Student: The target is an 8-oxo-dGTP diphosphatase from Paenibacillus. Its surface mixes charged side chains with greasy ones, so how can a small protein repay the cost of stripping water from it? Here are the target and an 81-residue minibinder.

Target: MLHLRKIHVALVWITDDAGNVLLVKNVKGDRTYWDLPGGAVEEGETFEQAAVREAREETGLHVVLTGLSSLREKIFSETGSHAVIVTFFAQITHGEMSCQGDPDQDIAELRWADMDTARRLMPALFEELRLSSAGDNYAYHGTV

Starting binder: MKNVKRRGNQEYKDKNGKYMAKLFLIFKDGTKKSKTFEISEKLWNRLKNDEKFYDIAVKRLFELFAEGDDEAFEKFLEKLK

Folding the sequences together gives this model.
């Protein structure tokens, strides 16, 4: 690989009081799949800012981040992309949903799923979490 | 679905052990609708274990709910058992 375009992605675990996790249905070409809310970090944003913004945009929920769930990397050789993916735990601060109208916009679909269902719907994510679940905690303190 | 910004589904057991589903819609103008109804244990298990069935059944329930056709909604729900 000569050069990879770097993509920064922020995802969030949003849970309700019953321990269900909020999932968003994604459409890519002819395939659909469920994933955590999130998306690309935009110019001038931190990962945390992107996580909070994407939660609001995709679910209408306002959240605060409560910790780091995982940091992952993926190389997509077909597109030549190197993705750095940060996933946060989040807590809902208020559940008032806001709608932004766009008559040509695709309908975003949400699903509150229990953890068994989420595992079946996102098997790669849960396998990656299992591989990293040795109890390691680290704090990133900025510049290396 | 006309003028729908976001839709969502939650399946849960209530305090009496009944299997429940809640659908919600958020329209582009900001109005919200929700509908809560009981489902059978058989339907509950099928929804959890058959994602193709989930997609078809839930999509149709949302369409009927968004149109406000309560009779067609109940007929379709009864057909799913």
């Amino acid at each position: 690989m000569l050069h990879l375009r770097k993509i920064h992605v922020a995802l969030v675990w949003i849970t309700d009081d019953a321990g269900n996790v909020l999932l968003v249905k994604n459409v890519k070409g002819d395939r659909t799949y469920w994933d955590l809310p999130g998306g690309a970090v935009e110019e001038g944003e931190t990962f945390e800012q992107a996580a909070v913004r994407e939660a609001r945009e995709e679910t209408g929920l306002h959240v605060v981040l409560t910790g780091l769930s995982s940091l992952r990397e993926k190389i997509f050789s077909e597109t030549g992309s190197h993705a750095v993916i940060v996933t946060f735990f989040a807590q809902i601060t208020h559940g008032e949903m806001s709608c932004q109208g766009d008559p040509d916009q695709d309908i975003a679909e949400l699903r509150w799923a229990d953890m068994d269902t989420a595992r079946r719907l996102m098997p790669a994510l849960f396998e990656e979490l299992r591989l990293s679940s040795a109890g390691d905690n680290y704090a990133y303190h900025g510049t290396v | 679905m006309k003028n729908v910004k976001r839709r969502g589904n939650q399946e849960y057991k209530d305090k009496n052990g009944k299997y429940m589903a809640k659908l919600f819609l958020i329209f582009k103008d900001g109005t919200k609708k929700s509908k809560t109804f009981e489902i059978s244990e058989k339907l509950w298990n099928r929804l959890k274990n058959d994602e193709k069935f989930y997609d078809i059944a839930v999509k149709r329930l949302f369409e009927l709910f968004a149109e406000g056709d309560d009779e067609a909604f109940e007929k379709f729900l009864e057909k799913l058992k």

Tutor: It has to bury nonpolar surface while finding partners for the polar groups it covers. All the structures and outcomes here are computed predictions, not assay results. The starting binder has no reliable docked position, and each trial edits the best design so far.

Student: What do K28A and G30A do in the first trial?

Tutor: The design ranks worse. These alanines, in a binder loop and the third strand, leave it without a credible pose, so there are no contacts to explain the drop.

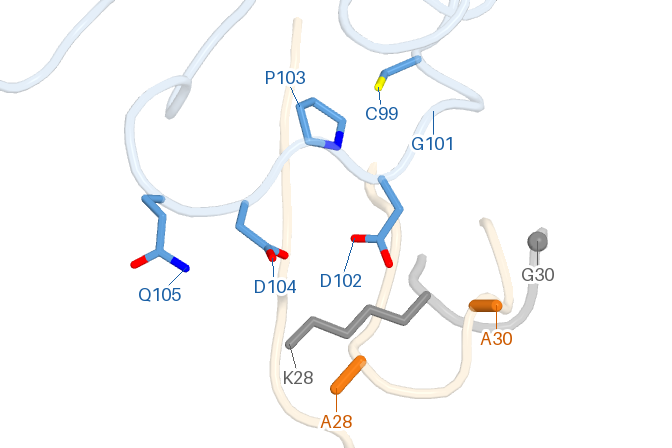
K28A and G30A near target C99 and G101 to Q105, with old side chains gray, new ones orange and target residues blue. These views use one predicted model apiece and draw its polar contacts as dashes; only those that persist from model to model count as bonds in the text.

Student: And Q10Y, K32R and W44F?

Tutor: They also underperform in silico. The edits span the first and third strands and first helix, but the docking stays uncertain, and the starting design is kept.

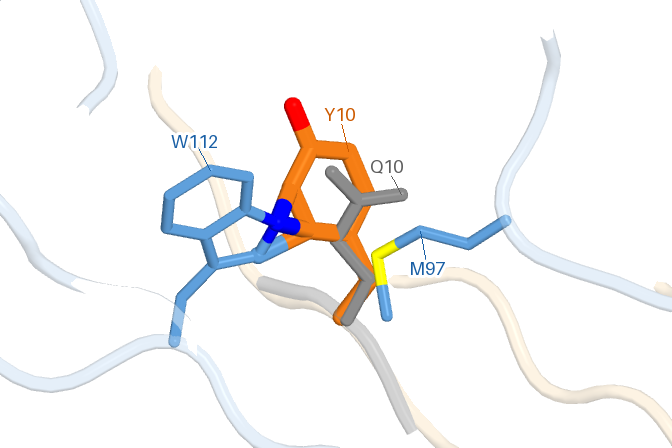
Q10Y near target M97 and W112, with the old binder overlaid on the new pose.

Student: What about R6M and N9Y, both in the first strand?

Tutor: The modelled interface improves greatly, making this the best design so far. A defined pose appears, with binder M6 nestled against target M97, S98, C99, A108 and L110. Binder Y9 forms backbone hydrogen bonds with target L110 and W112, as strands do in a sheet. Flexible, uncharged methionine plausibly suits that largely nonpolar patch better than arginine, though the two edits share the credit.

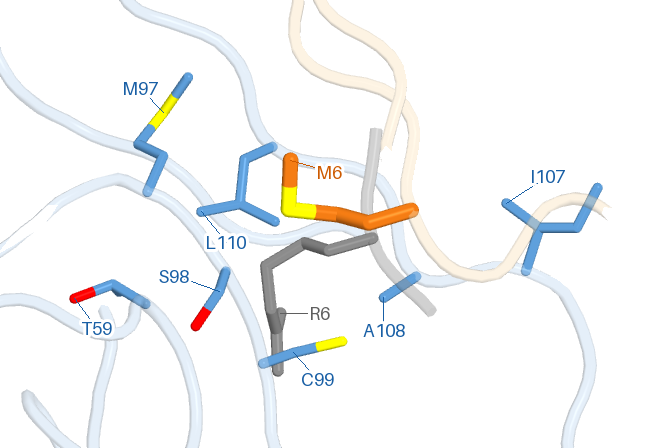
R6M beside target M97, S98, C99, A108 and L110.

Student: How do E11D, E51K and Y54V fare?

Tutor: They rank far worse, and the pose becomes unreliable. Binder E11 only grazed the target. In the second helix, however, E51 formed a salt bridge with target R111, hydrogen-bonded to W34 and touched L121, while binder Y54 lay against R111. Putting a positive charge beside that arginine and removing the ring could both be costly.

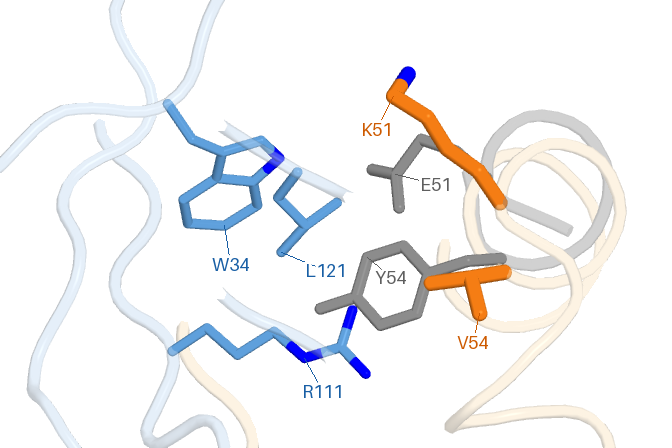
E51K and Y54V beside target W34, R111 and L121.

Student: Suppose neighbors swap, with M6R and R7M?

Tutor: That is predicted to impair binding severely. Binder R6 reaches the backbone of target E58 but gives up methionine's contacts with M97, S98 and C99. Binder M7 keeps the backbone pairing without the salt bridge to target E109, and binder M1 and V4 leave target I107. The lost packing at position 6 is a likely contributor.

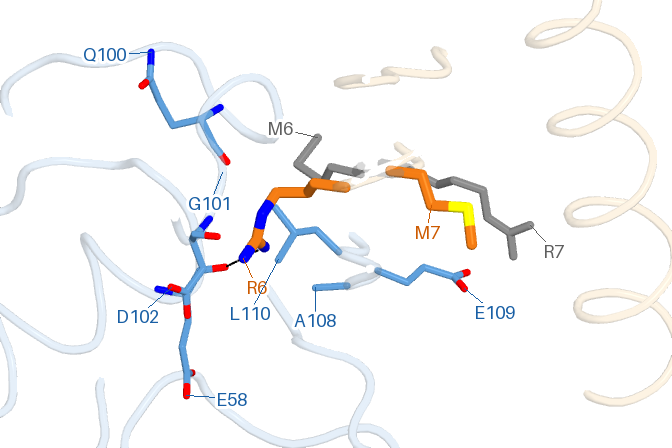
M6R and R7M near target E58, A108, E109 and L110.

Student: What comes of L47F with E51Q?

Tutor: The modelled interface deteriorates. F47, in the binder's first helix, gains a backbone hydrogen bond to target R111. Binder Q51 hydrogen-bonds to that arginine too, but being neutral it cannot keep the salt bridge, and the bond to target W34 goes. Binder M1 also loses target I107.

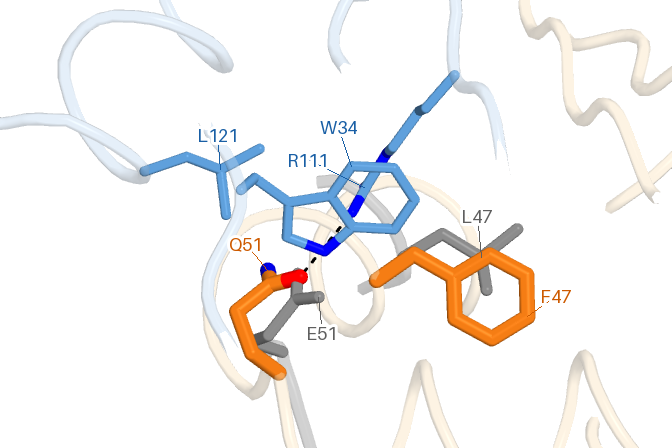
E51Q and L47F beside target W34, R111 and L121.

Student: And larger rings, with E11F and Y54W?

Tutor: These are expected to hurt badly, and no dependable pose remains. Tryptophan may fit poorly where binder Y54 rested on target R111, but the phenylalanine, replacing a glutamate at the fringe of target N20 and W112, could also be responsible.

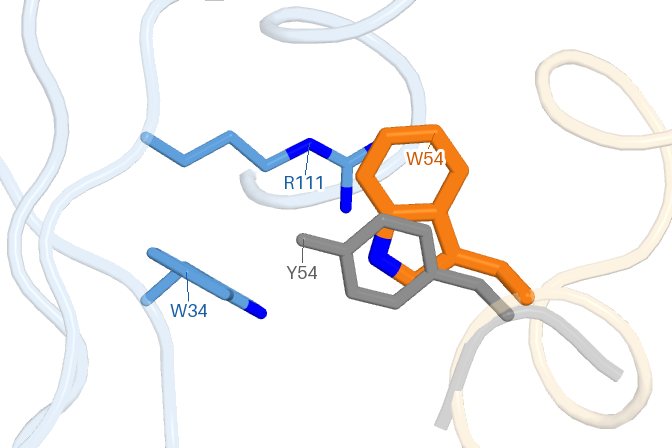
Y54W beside target W34 and R111.

Student: How about M6V, I26L and K32Q?

Tutor: The combination ranks worse. The shorter binder V6 no longer reaches target M97 or A108, and Q32 loses lysine's salt bridge with target E96. In the binder's second strand, L26 meets target S98 as isoleucine did. A new hydrogen bond from binder Q10 to target D16 apparently doesn't compensate.

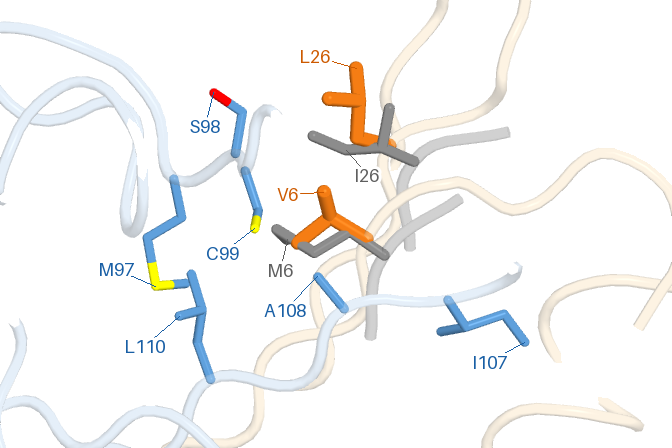
M6V and I26L near target M97, S98, C99, A108 and L110.

Student: What happens with R7Q and D55V?

Tutor: They underperform in silico. Binder Q7 keeps the backbone pairing, but trades the salt bridge with target E109 for a hydrogen bond and loses I107. In the second helix, V55 abandons aspartate's salt bridge with target K25. Either edit could account for the decline.

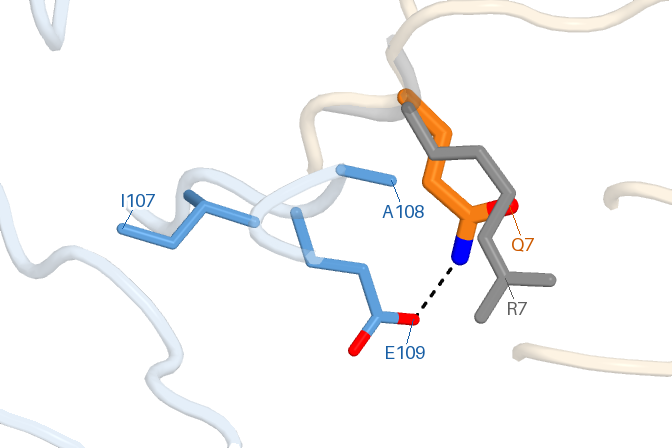
R7Q beside target I107, A108 and E109.

Student: And R7M, G8I and N49E?

Tutor: This set is predicted to improve binding and becomes the best design so far. Binder G8 only brushed target M97 and L110, whereas I8 rests against both. Isoleucine adds nonpolar surface and favors strand geometry, making it the likeliest contributor, though it isn't tested alone. Binder M7 keeps the backbone bonds and lies along target I107 and E109, so the salt bridge from this position seems dispensable. Binder E49, like the asparagine, just skims target R120.

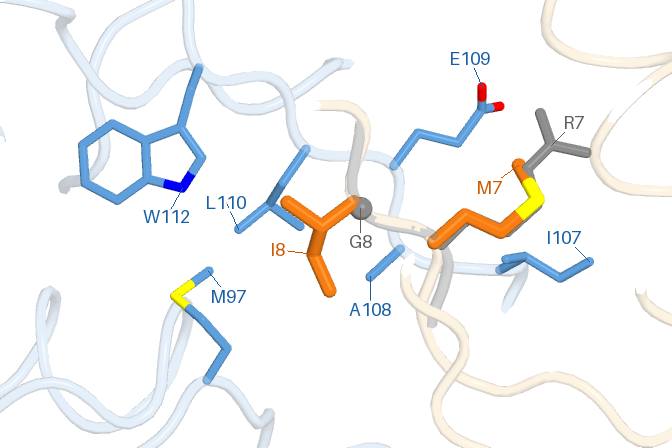
R7M and G8I beside target M97, I107, A108, E109, L110 and W112.

Student: From that design, what do Q10N, E51Q and F62R give?

Tutor: A design that ranks worse. Binder N10 still touches target W112, and R62, in the second helix, gains contact with I107 and a salt bridge to E109. But Q51 loses the charge pairing with target R111 and the bond to W34. Binder M7 also slips off target I107, and K48 loses its backbone bond to target R120.

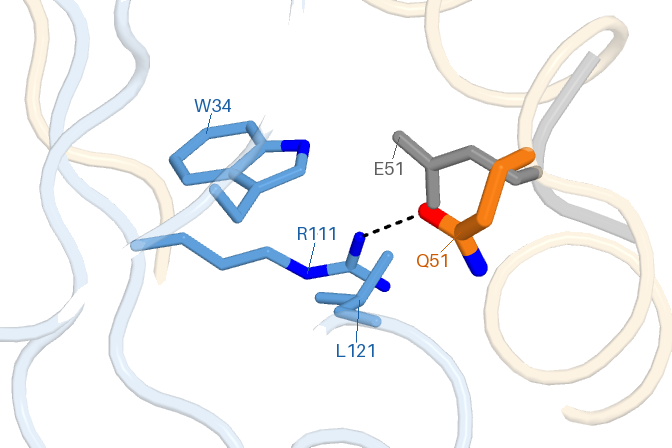
E51Q beside target W34, R111 and L121.

Student: What if E51Q comes with Y12F and V58L?

Tutor: The ranking is essentially unchanged, so the previous design stays. Binder positions 12 and 58 make no lasting target contact before or after. Q51 again replaces the salt bridge with a hydrogen bond to target R111, while binder Y54 gains target W34 and L47 gains a backbone bond to R111. Glutamine can evidently be tolerated, which cautions against blaming it alone for the earlier declines.

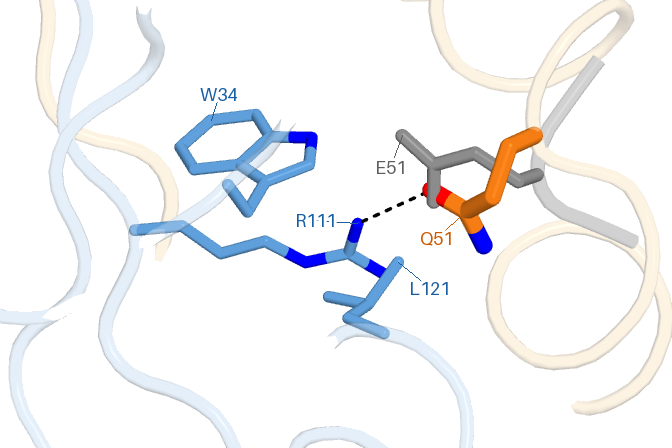
E51Q with target W34, R111 and L121 around it.

Student: How do M6K, I8G and Y9I turn out?

Tutor: The modelled interface deteriorates sharply, leaving no trustworthy pose. Lysine brings charge to the patch around target L110, and glycine removes the side chain covering M97. Binder Y9 paired through its backbone, so the contacts say little about replacing its ring.

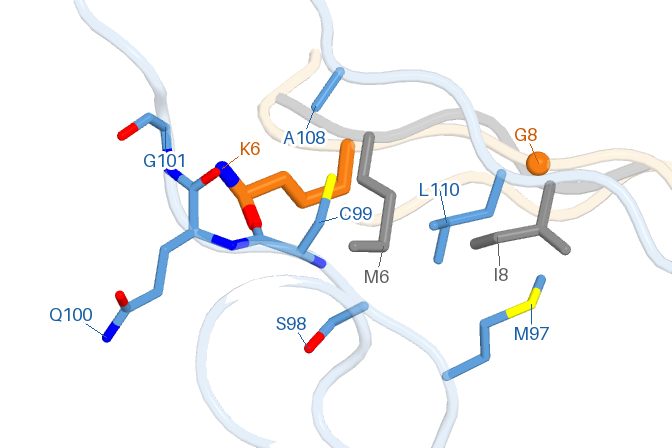
M6K and I8G near target M97, S98, C99, A108 and L110.

Student: And M6L, M7K and Q10Y?

Tutor: They rank far worse, which the contacts don't explain. Binder L6 touches the same target residues as methionine, K7 adds a salt bridge to target E109, and Y10 adds a hydrogen bond to D16 while staying on W112. Extra contacts need not mean a better fit.

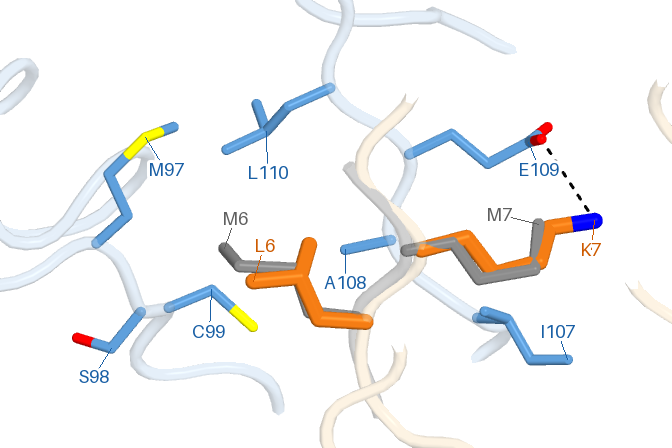
M6L and M7K beside target S98, C99, I107, A108, E109 and L110.

Student: What about K5E, I8N and D55Y?

Tutor: These underperform heavily in silico. Binder E5 cannot donate lysine's hydrogen bond to the backbone of target C99. N8 bonds to the backbone of target R111, but sets a polar amide against M97 and L110. Y55 swaps the salt bridge with target K25 for packing there and a bond to W34, while binder K28 loses target P103. Several mismatches may add up.

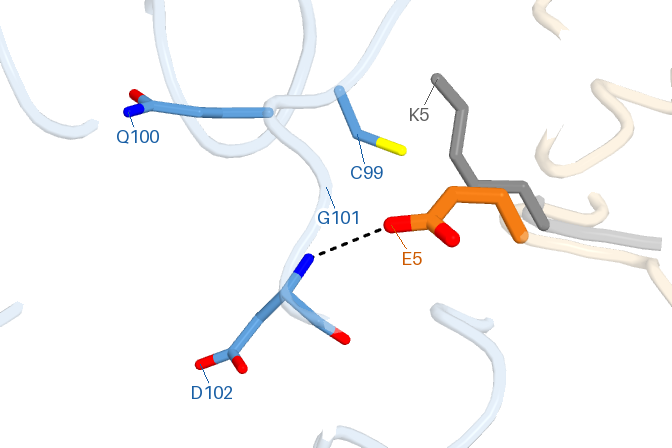
K5E near target C99, Q100, G101 and D102.

Student: What follows from K5I, Y9H and K48E?

Tutor: They are expected to hurt greatly, and the docking turns uncertain. Isoleucine cannot make binder K5's side-chain bond to target C99, and E48 puts a negative charge where lysine paired with target D114. Histidine changes a residue that paired with the target's strand, but its share is unclear.

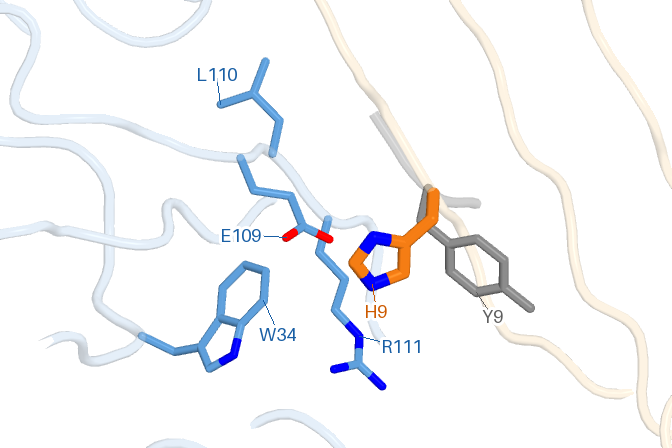
Y9H near target W34, E109, L110 and R111.

Student: And L47F with E51L?

Tutor: The pair ranks worse. Binder F47, like leucine, hardly meets target R111. L51 sits against target W34 and L121 but offers no polar partner to W34 or R111, suggesting that packing alone is insufficient here. Binder I26 also loses target S98, and K48 its bond to target R120.

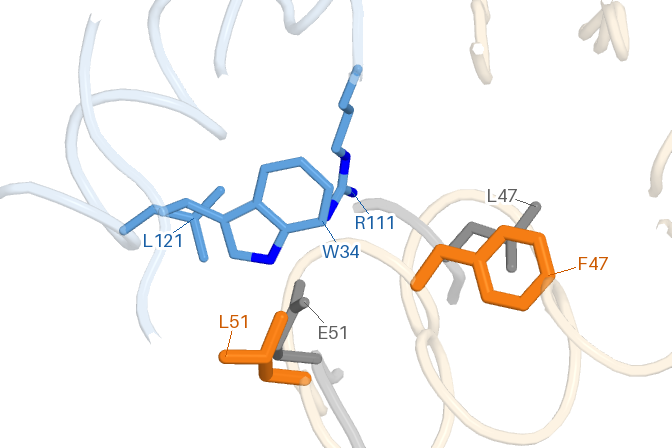
E51L and L47F beside target W34, R111 and L121.

Student: How do M6K, Q10V and E11S do?

Tutor: They are predicted to impair binding substantially, with no convincing pose. Lysine again replaces the binder methionine that lay against target C99, A108 and L110. That fits a cost for burying charge, although the other edits also alter residues next to target W112.

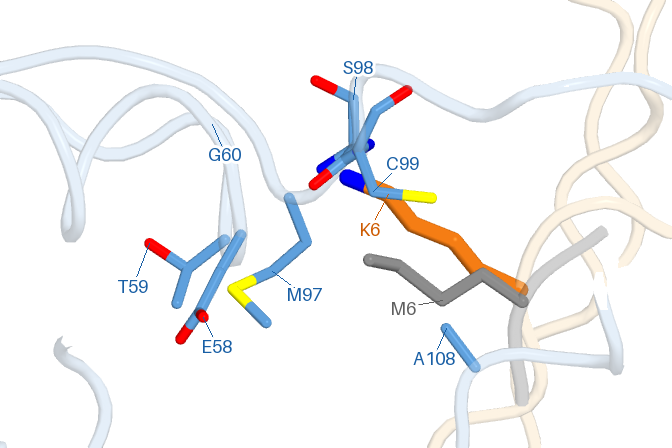
M6K near target E58, M97, S98, C99 and A108, with the variant overlaid on the earlier design's pose.

Student: And M6R, M7R and Y9H?

Tutor: The result ranks far worse and has no settled pose. Binder R7 was compatible with docking earlier, so suspicion falls more on charge at position 6 and the loss of Y9.

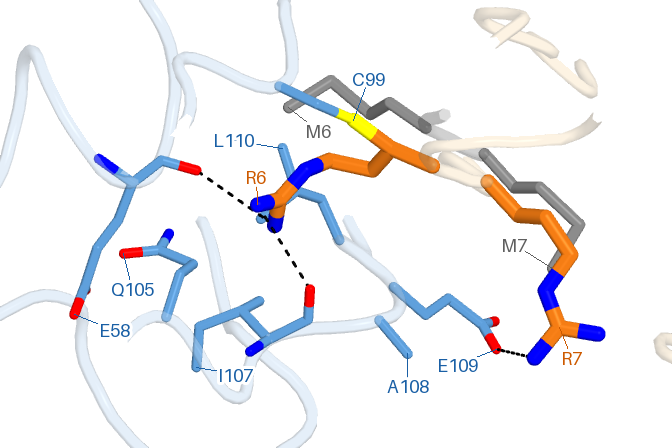
M6R and M7R near target E58, C99, I107, A108, E109 and L110.

Student: Which design is best overall?

Tutor: The one carrying R6M, R7M, G8I, N9Y and N49E. It ranks far better than the start and has a confidently predicted interface.

Final binder: MKNVKMMIYQEYKDKNGKYMAKLFLIFKDGTKKSKTFEISEKLWNRLKEDEKFYDIAVKRLFELFAEGDDEAFEKFLEKLK

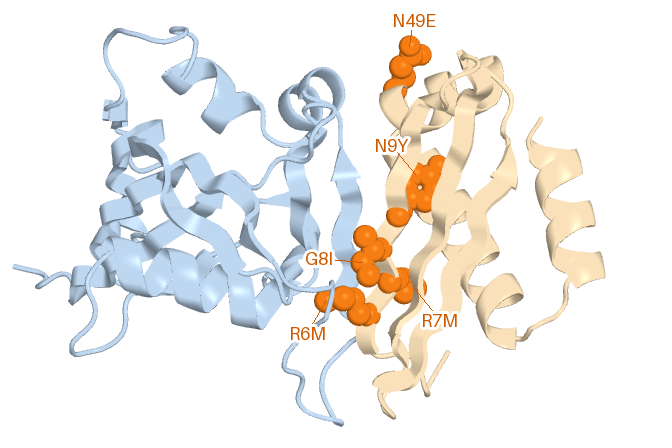
The final complex, with the target pale blue, the binder pale orange and side chains that differ from the start as orange spheres.

Student: So what does this target want from a binder?

Tutor: The predictions favor a strand whose backbone, at binder positions 5, 7 and 9, pairs with target A108, L110 and W112. They favor methionine at 6 and isoleucine at 8 to cover the patch around target M97, C99 and L110. Position 7 accommodates a long side chain, methionine or arginine, along target I107 and E109. Tyrosine is the supported choice at 9, though its ring's role is unresolved.

Around that strand, the favored design has binder K5 bonding to the backbone of target C99, and matches charges: binder K32 with target E96, K48 with D114, E51 with R111, D55 with K25 and K59 with E109. Glutamine can be tolerated at 51, and binder Y54 rests on target R111.

The predictions argue against positive charge at 6, glycine or a polar side chain at 8, reversing the surrounding charges and replacing Y54. Even valine and leucine at 6 appear only in poorer designs. Since the edits come in groups, each preference for a single position remains an inference.